# Antibody Fv variants against CyaY

Target, the iron-sulfur cluster assembly protein CyaY from a Betaproteobacteria bacterium: MPKSVAPMIEESAFIALTDRVLDTIGAALDASESDLDWSENDGVLTIECADGSRIIVNRHMPNRELWVAAKSGGFHFRAEGGAWRDTKSGEELATALERLLQTQGGVVVHLPPLPVGKST

Starting Fv, with VH and VL each numbered sequentially: VH: QVQLVQSGAEVKKPGSSVKVSCKASGYFFILYNMEWVRQAPGQGLEWMGIIKLVAVRADYNQRFKGRVTITADESTSTAYMELSSLRSEDTAVYYCARESVVENLGMDLWGQGTLVTVSS VL: DIVMTQTPLSLSVTPGQPASISCRSSQSLVDSDGDTLLHWYLQKPGQSPQLLIYEVSNRFSGVPDRFSGSGSGTDFTLKISRVEAEDVGVYYCMQKLQTPYTFGQGTKLEIK

Co-folded model of the target and the binder:
């Protein structure tokens, strides 16, 4: 597939945007009844699941993406058209995380709309 | 400096065990699987097993019949491979290699190798 | 176990000439997502293996464009359009479809 022709978001703006995304996810986890442990450090949010496995969301600066690593595999999300979209399936990031939290984490967590910044 | 540095060469007697370490630096350790591959003198490559740090599980080549154990210490970013009940045919160079959970590129970084010699 | 068979096992090439290495698997390497899990590695003399090509045809970062991979299903080829002295070593194909993951026997490339 041809690469998107949209201009890359400036580095400091991408860091600020993705920090807001990770903070939003963390706040939603804290608000949930699920009681999952999570931590955030330097653009990496790690969620500890009850079975000892992980769901990890991290910033990927070179591609201006958010990456998700889960037991089922790895997923790449790019901000496109007002949403974070999986570059292969098109699944929206909050929807994907809710699915992974349910299927791998055994919990139901509602995620609010995630910050997307200015679309390209 | 992204690197994998393995422990030094070992000389072992038949029937004993060896534990080879592989210290990772320069990247987020838990975002990568760690695999072990060996190479007997003058021979090809043989896959031994993998530890998946996101899924928190290990899978082994059954050819080794439970003689291999692969572990990791996340606090030191170090993976280990232990091979028990050593035989002369276990003389080989043992490599660790990482594989990204998210990028699925194959083994994109290898340690320098550890020679294990099994002789009486 | 998936058996990986490489031909030739040894190859001697005049600098500047092309080289071609065949890899055949005992079963299809296509996964449920349609990806083909066949990779190529080079082990230069005295060195650890290094990744050249992942998923049949994708060059790893820093690999010169004279290396190309092709194939589908069970039949795969690595080509070097113009062999250079630094290309000397042993080339391995590897399947990552199912455990145990397996390598071909290796193809030793030498310069005439």
């Amino acid at each position: 597939m041809p690469k998107s022709v949209a201009p890359m978001i400036e580095e400091s703006a991408f860091i600020a945007l993705t920090d807001r995304v990770l903070d939003t996810i963390g706040a939603a986890l804290d608000a949930s009844e699920s009681d999952l442990d999570w931590s955030e450090n330097d653009g990496v949010l790690t969620i500890e699941c009850a079975d000892g496995s992980r769901i990890i969301v991290n910033r990927h600066m070179p591609n201006r993406e958010l990456w998700v690593a889960a037991k089922s595999g790895g997923f790449h999300f790019r901000a496109e058209g007002g949403a974070w979209r999986d570059t292969k399936s098109g699944e929206e990031l909050a929807t994907a995380l809710e699915r992974l939290l349910q299927t791998q984490g055994g919990v139901v967590v509602h995620l609010p709309p995630l910050p997307v910044g200015k679309s390209t | 400096q992204v690197q994998l540095v393995q422990s030094g060469a070992e000389v072992k007697k038949p029937g004993s065990s060896v534990k080879v370490s592989c210290k990772a630096s320069g990247y987020f350790f838990i975002l990568y699987n760690m695999e072990w591959v060996r190479q007997a003198p003058g021979q090809g490559l043989e896959w031994m097993g993998i530890i998946k740090l996101v899924a928190v599980r290990a899978d082994y080549n059954q050819r080794f019949k439970g003689r291999v154990t692969i572990t990791a210490d996340e606090s030191t970013s170090t993976a280990y491979m232990e091979l028990s009940s050593l035989r002369s045919e276990d003389t080989a160079v043992y490599y660790c290699a990482r594989e990204s959970v998210v990028e699925n590129l194959g083994m994109d970084l290898w340690g320098q190798g550890t020679l294990v010699t099994v002789s009486s | 176990d998936i058996v990986m068979t490489q031909t030739p096992l040894s190859l001697s090439v005049t600098p500047g000439q092309p080289a071609s290495i065949s890899c055949r698997s005992s079963q299809s390497l296509v996964d449920s997502d349609g990806d083909t899990l066949l990779h190529w590695y080079l082990q230069k003399p005295g060195q650890s293996p290094q990744l050249l090509i992942y998923e049949v045809s994708n060059r790893f970062s820093g690999v010169p464009d004279r290396f190309s991979g092709s194939g589908s299903g069970t039949d795969f080829t690595l080509k070097i359009s113009r062999v250079e002295a630094e290309d000397v070593g042993v080339y391995y194909c590897m399947q990552k479809l199912q455990t145990p993951y397996t390598f071909g026997q290796g193809t030793k490339l030498e310069i005439k």

All structures and binding effects here are computed, not measured, and may be mistaken.

1. In the VH L53F/V102T/N104P variant, predicted recognition of the target improves over the starting design. VH F53 keeps the backbone hydrogen bond to target R54. Like valine, the more polar VH T102 rests on target W67 and A69 and makes a backbone hydrogen bond to H76, but it no longer packs against G74 or H76. VH E103 now meets that histidine. VH position 104 has no lasting contact either way, though proline may stiffen CDR-H3. No change can be credited alone, and all three carry forward as the reference.

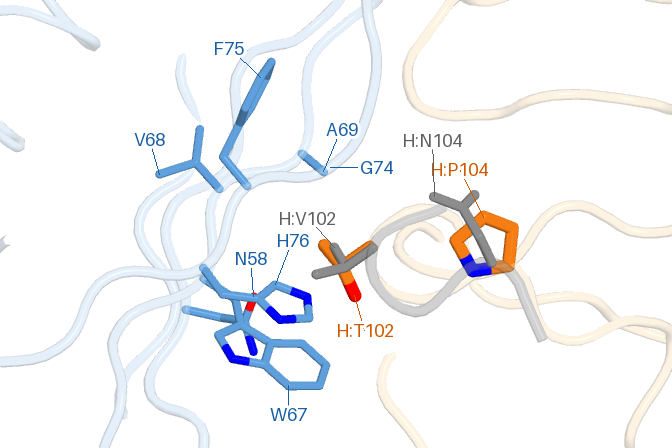
VH V102T/N104P near target W67, A69 and H76, with old side chains gray, new ones orange and target residues blue. The close-ups each come from a single predicted structure, whose polar contacts are dashed; the text counts only contacts that most of the models share.

2. The sequence containing VH E103N is predicted to bind about as tightly as the reference. Asparagine lies against target W67 and H76 as glutamate does, suggesting that this contact needs no negative charge. VH L31 loses touch with target N58 at no apparent cost. The reference keeps glutamate.

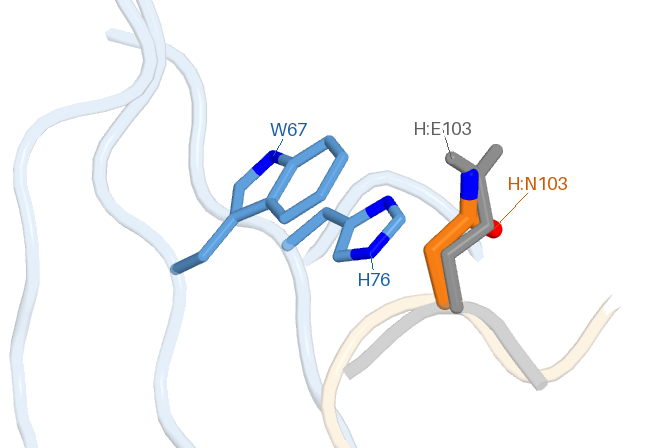
VH E103N beside target W67 and H76.

3. With VH F28M/V101M/E103L in the binder, predicted affinity falls. Each new side chain keeps its predecessor's partners: VH M28 meets target V44, VH M101 meets target A69, and VH L103 meets target W67 and H76. The only loss is between VH I30 and target R54. Such similar contacts do little to explain the decline, and the changes are dropped.

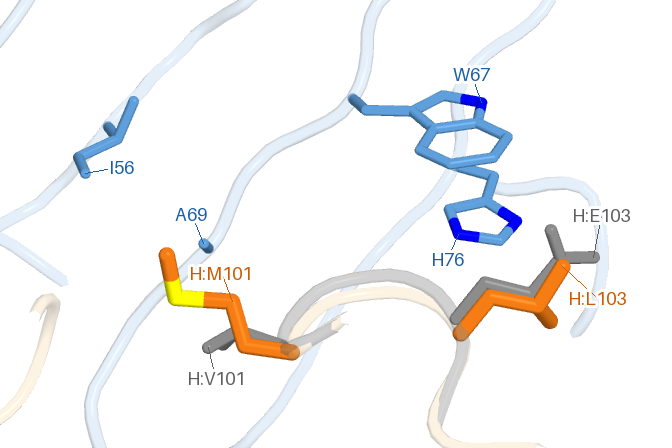
VH V101M/E103L with target I56, W67, A69 and H76.

4. The VH F28M/F53Y/A55V variant is expected to leave the Fv far less able to bind. In the reference, VH F28 rests on target V44, VH F53 has its backbone bond to target R54, and VH A55 grazes target S53 and K71. The variant cannot be placed reliably on the target, so its contacts are unknown. Added bulk in CDR-H2 is one possible cause. The reference stands.

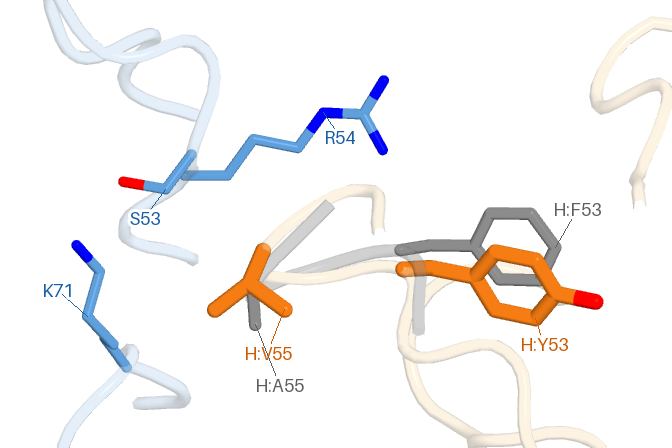
VH F53Y/A55V with target S53, R54 and K71.

5. In the VH L31S/V56Q/T102I variant, modelled recognition is far poorer than in the reference. The small, polar VH S31 gives up leucine's packing against target I56 and N58. VH Q56 hydrogen-bonds to the backbone of target G52 and trades contact with S53 for R54. VH I102 spreads over target W67, V68, A69, G74 and H76 but lacks the backbone bond to H76. Elsewhere, VH F28 gains target I56, while VH V101 and E103 lose target A69 and W67, respectively. The added contacts apparently cannot offset the losses, and nothing carries forward.

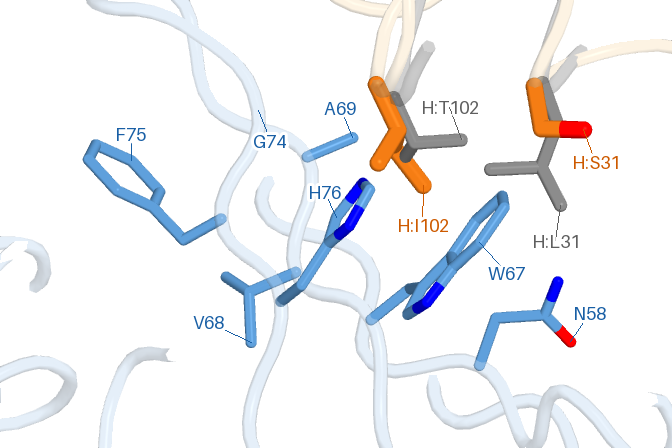
VH L31S/T102I with target N58, W67, A69 and H76.

6. The sequence containing VH F53P/T102G binds with roughly unchanged predicted tightness. Both backbone hydrogen bonds, to target R54 and H76, survive, although glycine has no side chain to lay against W67 and A69. VH L31 shifts from target I56 to V44, VH V54 picks up target I56, VH F28 reaches target D42, and VH V56 leaves target G52. The backbone may matter more than the side chain at both changed positions. The reference stays.

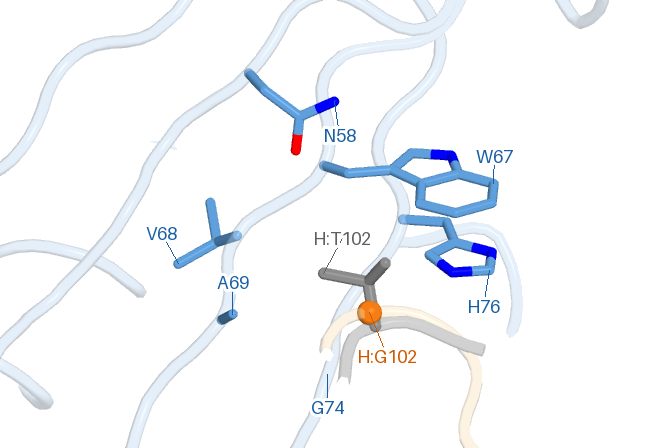
VH T102G near target W67, A69 and H76.

7. When VH F28N goes into the binder, predicted affinity rises. Phenylalanine at this CDR-H1 position packs against target V44, whereas asparagine only brushes it, so the contacts do not explain the gain. A small polar residue may suit a partly exposed site better than an aromatic ring. This variant becomes the reference.

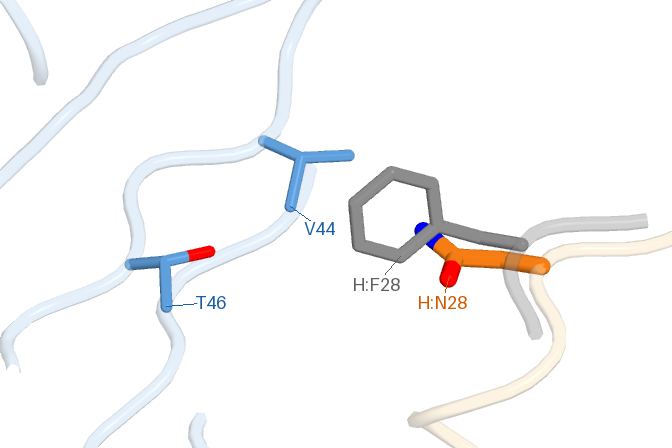
VH F28N beside target V44 and T46.

8. The VH S100L variant is expected to be less able to bind. Serine has no stable target contact, while leucine reaches target W67 and VH T102 gains target G74. However, VH E103 loses target W67, and the salt bridge from VL D35 to target K88 opens. Leucine may simply displace its CDR-H3 neighbour from the tryptophan. The reference keeps serine.

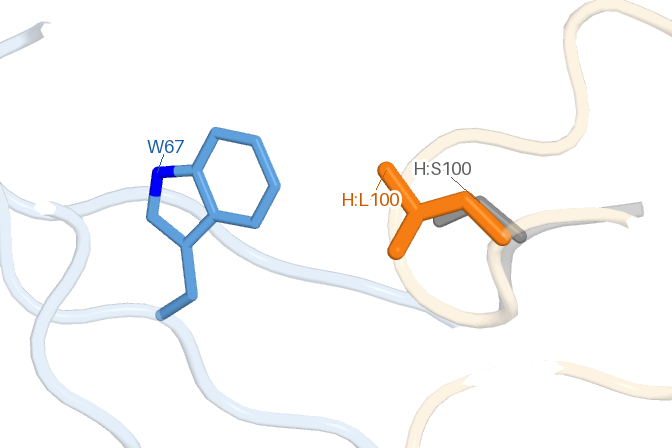
VH S100L beside target W67.

9. In the VH L31I variant, predicted recognition is poorer than in the reference. Leucine touches target I56 and N58, but isoleucine reaches only I56, and the bridge from VL D35 to target K88 is again absent. Since the two side chains match in size and are both hydrophobic, shape is the likely issue: branching next to the backbone may fit less well here. Leucine stays.

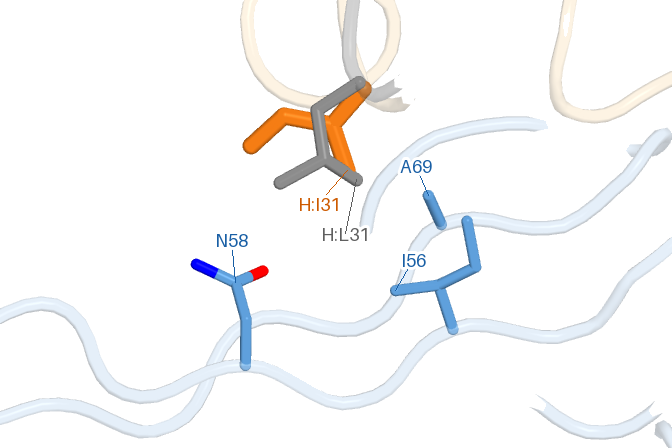
VH L31I with target I56, N58 and A69.

10. The sequence containing VL D31N is computed to bind about as tightly as the reference. Neither residue makes a lasting target contact from this CDR-L1 position, which is consistent with the charge mattering little. The change is not kept.

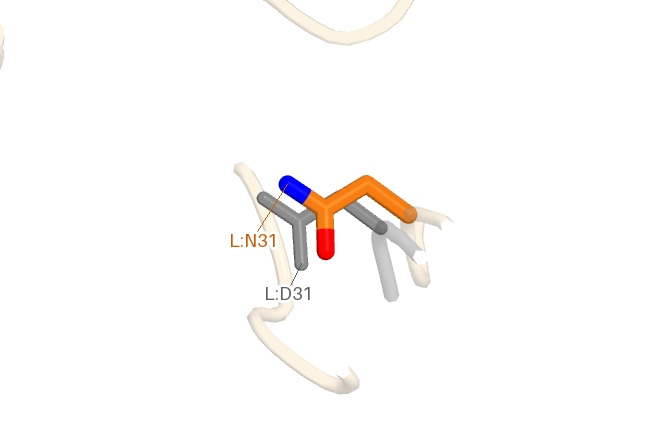
VL D31N, with no target residue near enough to draw.

11. With VH F53A/T102A in the binder, predicted affinity holds. The alanines preserve the backbone bonds to target R54 and H76, and VH A102 still touches target W67, though not A69. VH I30 and L31 move from target I56 to V44, and VH V54 gains target K71. The bridge from VL D35 to target K88 disappears here too, so its loss alone probably does not explain variants 8 and 9. The reference is unchanged.

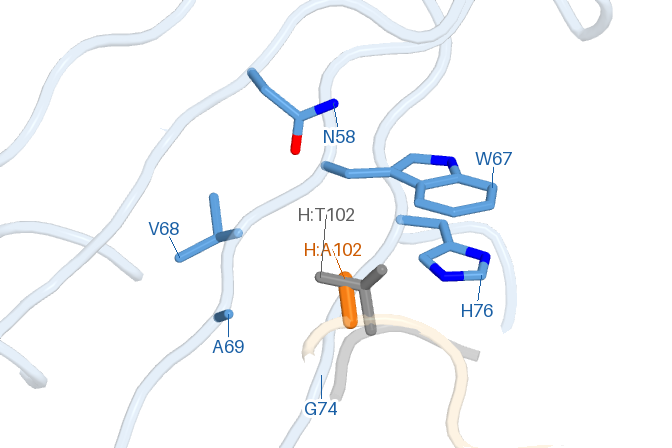
VH T102A near target W67, A69 and H76.

12. The VH V56A/R57E variant is expected to leave the Fv better able to bind. VH A56 covers target G52 and S53 as valine does, with less bulk. VH R57 has no persistent contact, while glutamate there lightly touches target K71. Swapping a positive charge for a negative one near this lysine plausibly helps, although no salt bridge appears and neither change is tested alone. Both enter the reference.

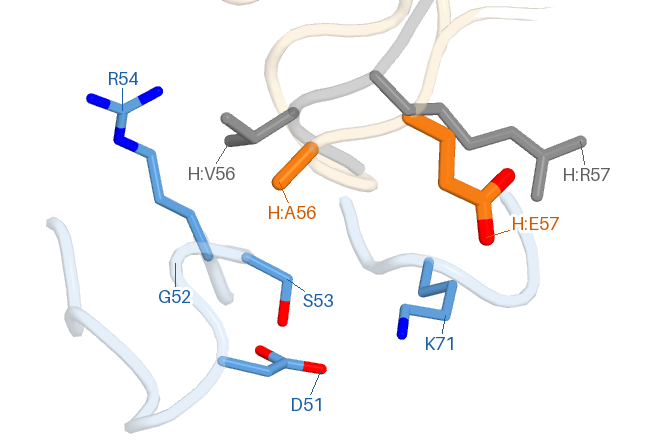
VH V56A/R57E with target G52, S53 and K71.

13. In the VH L31D/V101L/T102M variant, modelled recognition is poorer than in the reference. The charged VH D31 loses leucine's contact with target I56, and VH L101 only skims target A69, where valine packs. VH M102 keeps threonine's contacts and adds packing against target V68, G74, F75 and H76, while VL D33 gains a salt bridge to target K88. Against this, VH I30 leaves target I56 and VH F53 loses its backbone bond to target R54. The losses in CDR-H1 and CDR-H2 seem to outweigh the gains, and the reference stands.

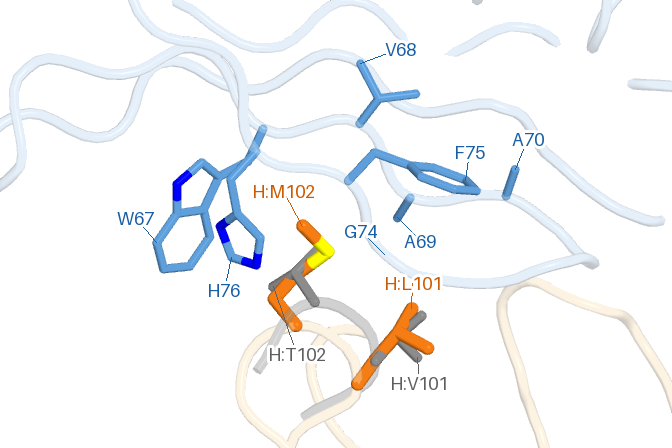
VH V101L/T102M with target W67, A69, F75 and H76.

14. The sequence containing VH V54T/A56P/T102I is predicted to bind far more loosely. VH T54 retains the backbone pairing with target R54 and the packing against A69 and A70, and VH P56 still covers target G52 and S53. VH I102 keeps its backbone bond and adds packing against target V68, G74 and H76. VH L31 swaps target I56 for N58, and VH F53 loses its bond to target R54. These shifts only partly explain so large a drop. A hydroxyl against two alanines, a constrained CDR-H2 or bulk at VH 102 could each contribute. None of the changes is kept.

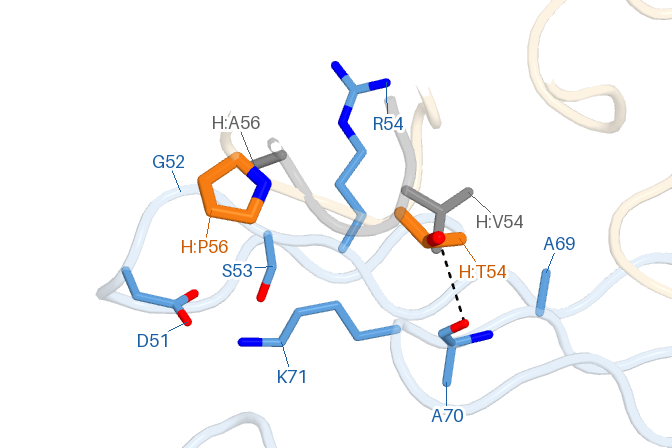
VH V54T/A56P with target G52, S53, R54, A69 and A70.

15. When VH N28L/V54P goes into the binder, predicted affinity falls sharply. In the reference, VH N28 brushes target V44, while VH V54 pairs backbone to backbone with target R54 and sits against A69 and A70. The variant yields no trustworthy bound arrangement. Proline lacks an amide hydrogen and could disrupt that pairing, though its effect cannot be separated from the leucine's. Both changes are dropped.

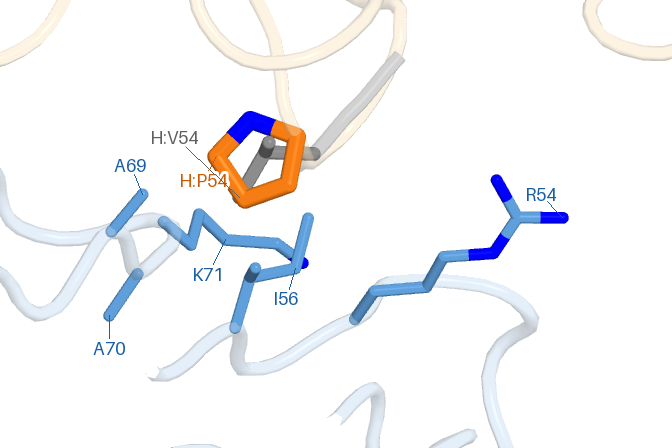
VH V54P with target R54, A69 and A70.

The best design overall is variant 12, carrying VH F28N/L53F/V56A/R57E/V102T/N104P with VL unchanged. It is predicted to bind far better than the start, and its interface is modelled with confidence.

Final sequence: VH: QVQLVQSGAEVKKPGSSVKVSCKASGYNFILYNMEWVRQAPGQGLEWMGIIKFVAAEADYNQRFKGRVTITADESTSTAYMELSSLRSEDTAVYYCARESVTEPLGMDLWGQGTLVTVSS VL: DIVMTQTPLSLSVTPGQPASISCRSSQSLVDSDGDTLLHWYLQKPGQSPQLLIYEVSNRFSGVPDRFSGSGSGTDFTLKISRVEAEDVGVYYCMQKLQTPYTFGQGTKLEIK

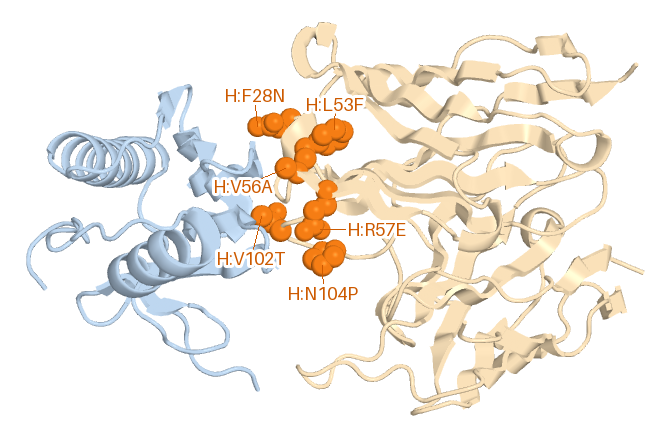
The final complex, with the target pale blue, the binder pale orange and side chains that differ from the start as orange spheres.

The predictions favor a binder that holds the strands of CyaY through backbone hydrogen bonds and compact side chains. In CDR-H2, VH positions 53 and 54 make backbone bonds to target R54, which also forms a salt bridge with framework VH E74. VH 53 accepts phenylalanine, proline or alanine in the combinations tried. Valine at VH 54 fits against target A69 and A70, and the favored loop continues with two alanines and a glutamate near target K71.

In CDR-H1, the models favor hydrophobic VH I30 and L31 over target I56, with leucine preferred to isoleucine at 31 and asparagine to phenylalanine at VH 28. In CDR-H3, VH V101 covers target A69, and a small residue at VH 102 supplies the backbone bond to target H76. Glutamate or asparagine at VH 103 can lie against target W67. VL D35 pairs with target K88, though that bridge appears dispensable.

The predictions argue against leucine at VH 100. Less certainly, because these changes only come in combinations, they also disfavor polar residues at VH 31, threonine or proline at VH 54, and larger side chains at VH 55, 101 or 102. Extra contacts in one loop bring no predicted benefit in several variants where established contacts elsewhere give way.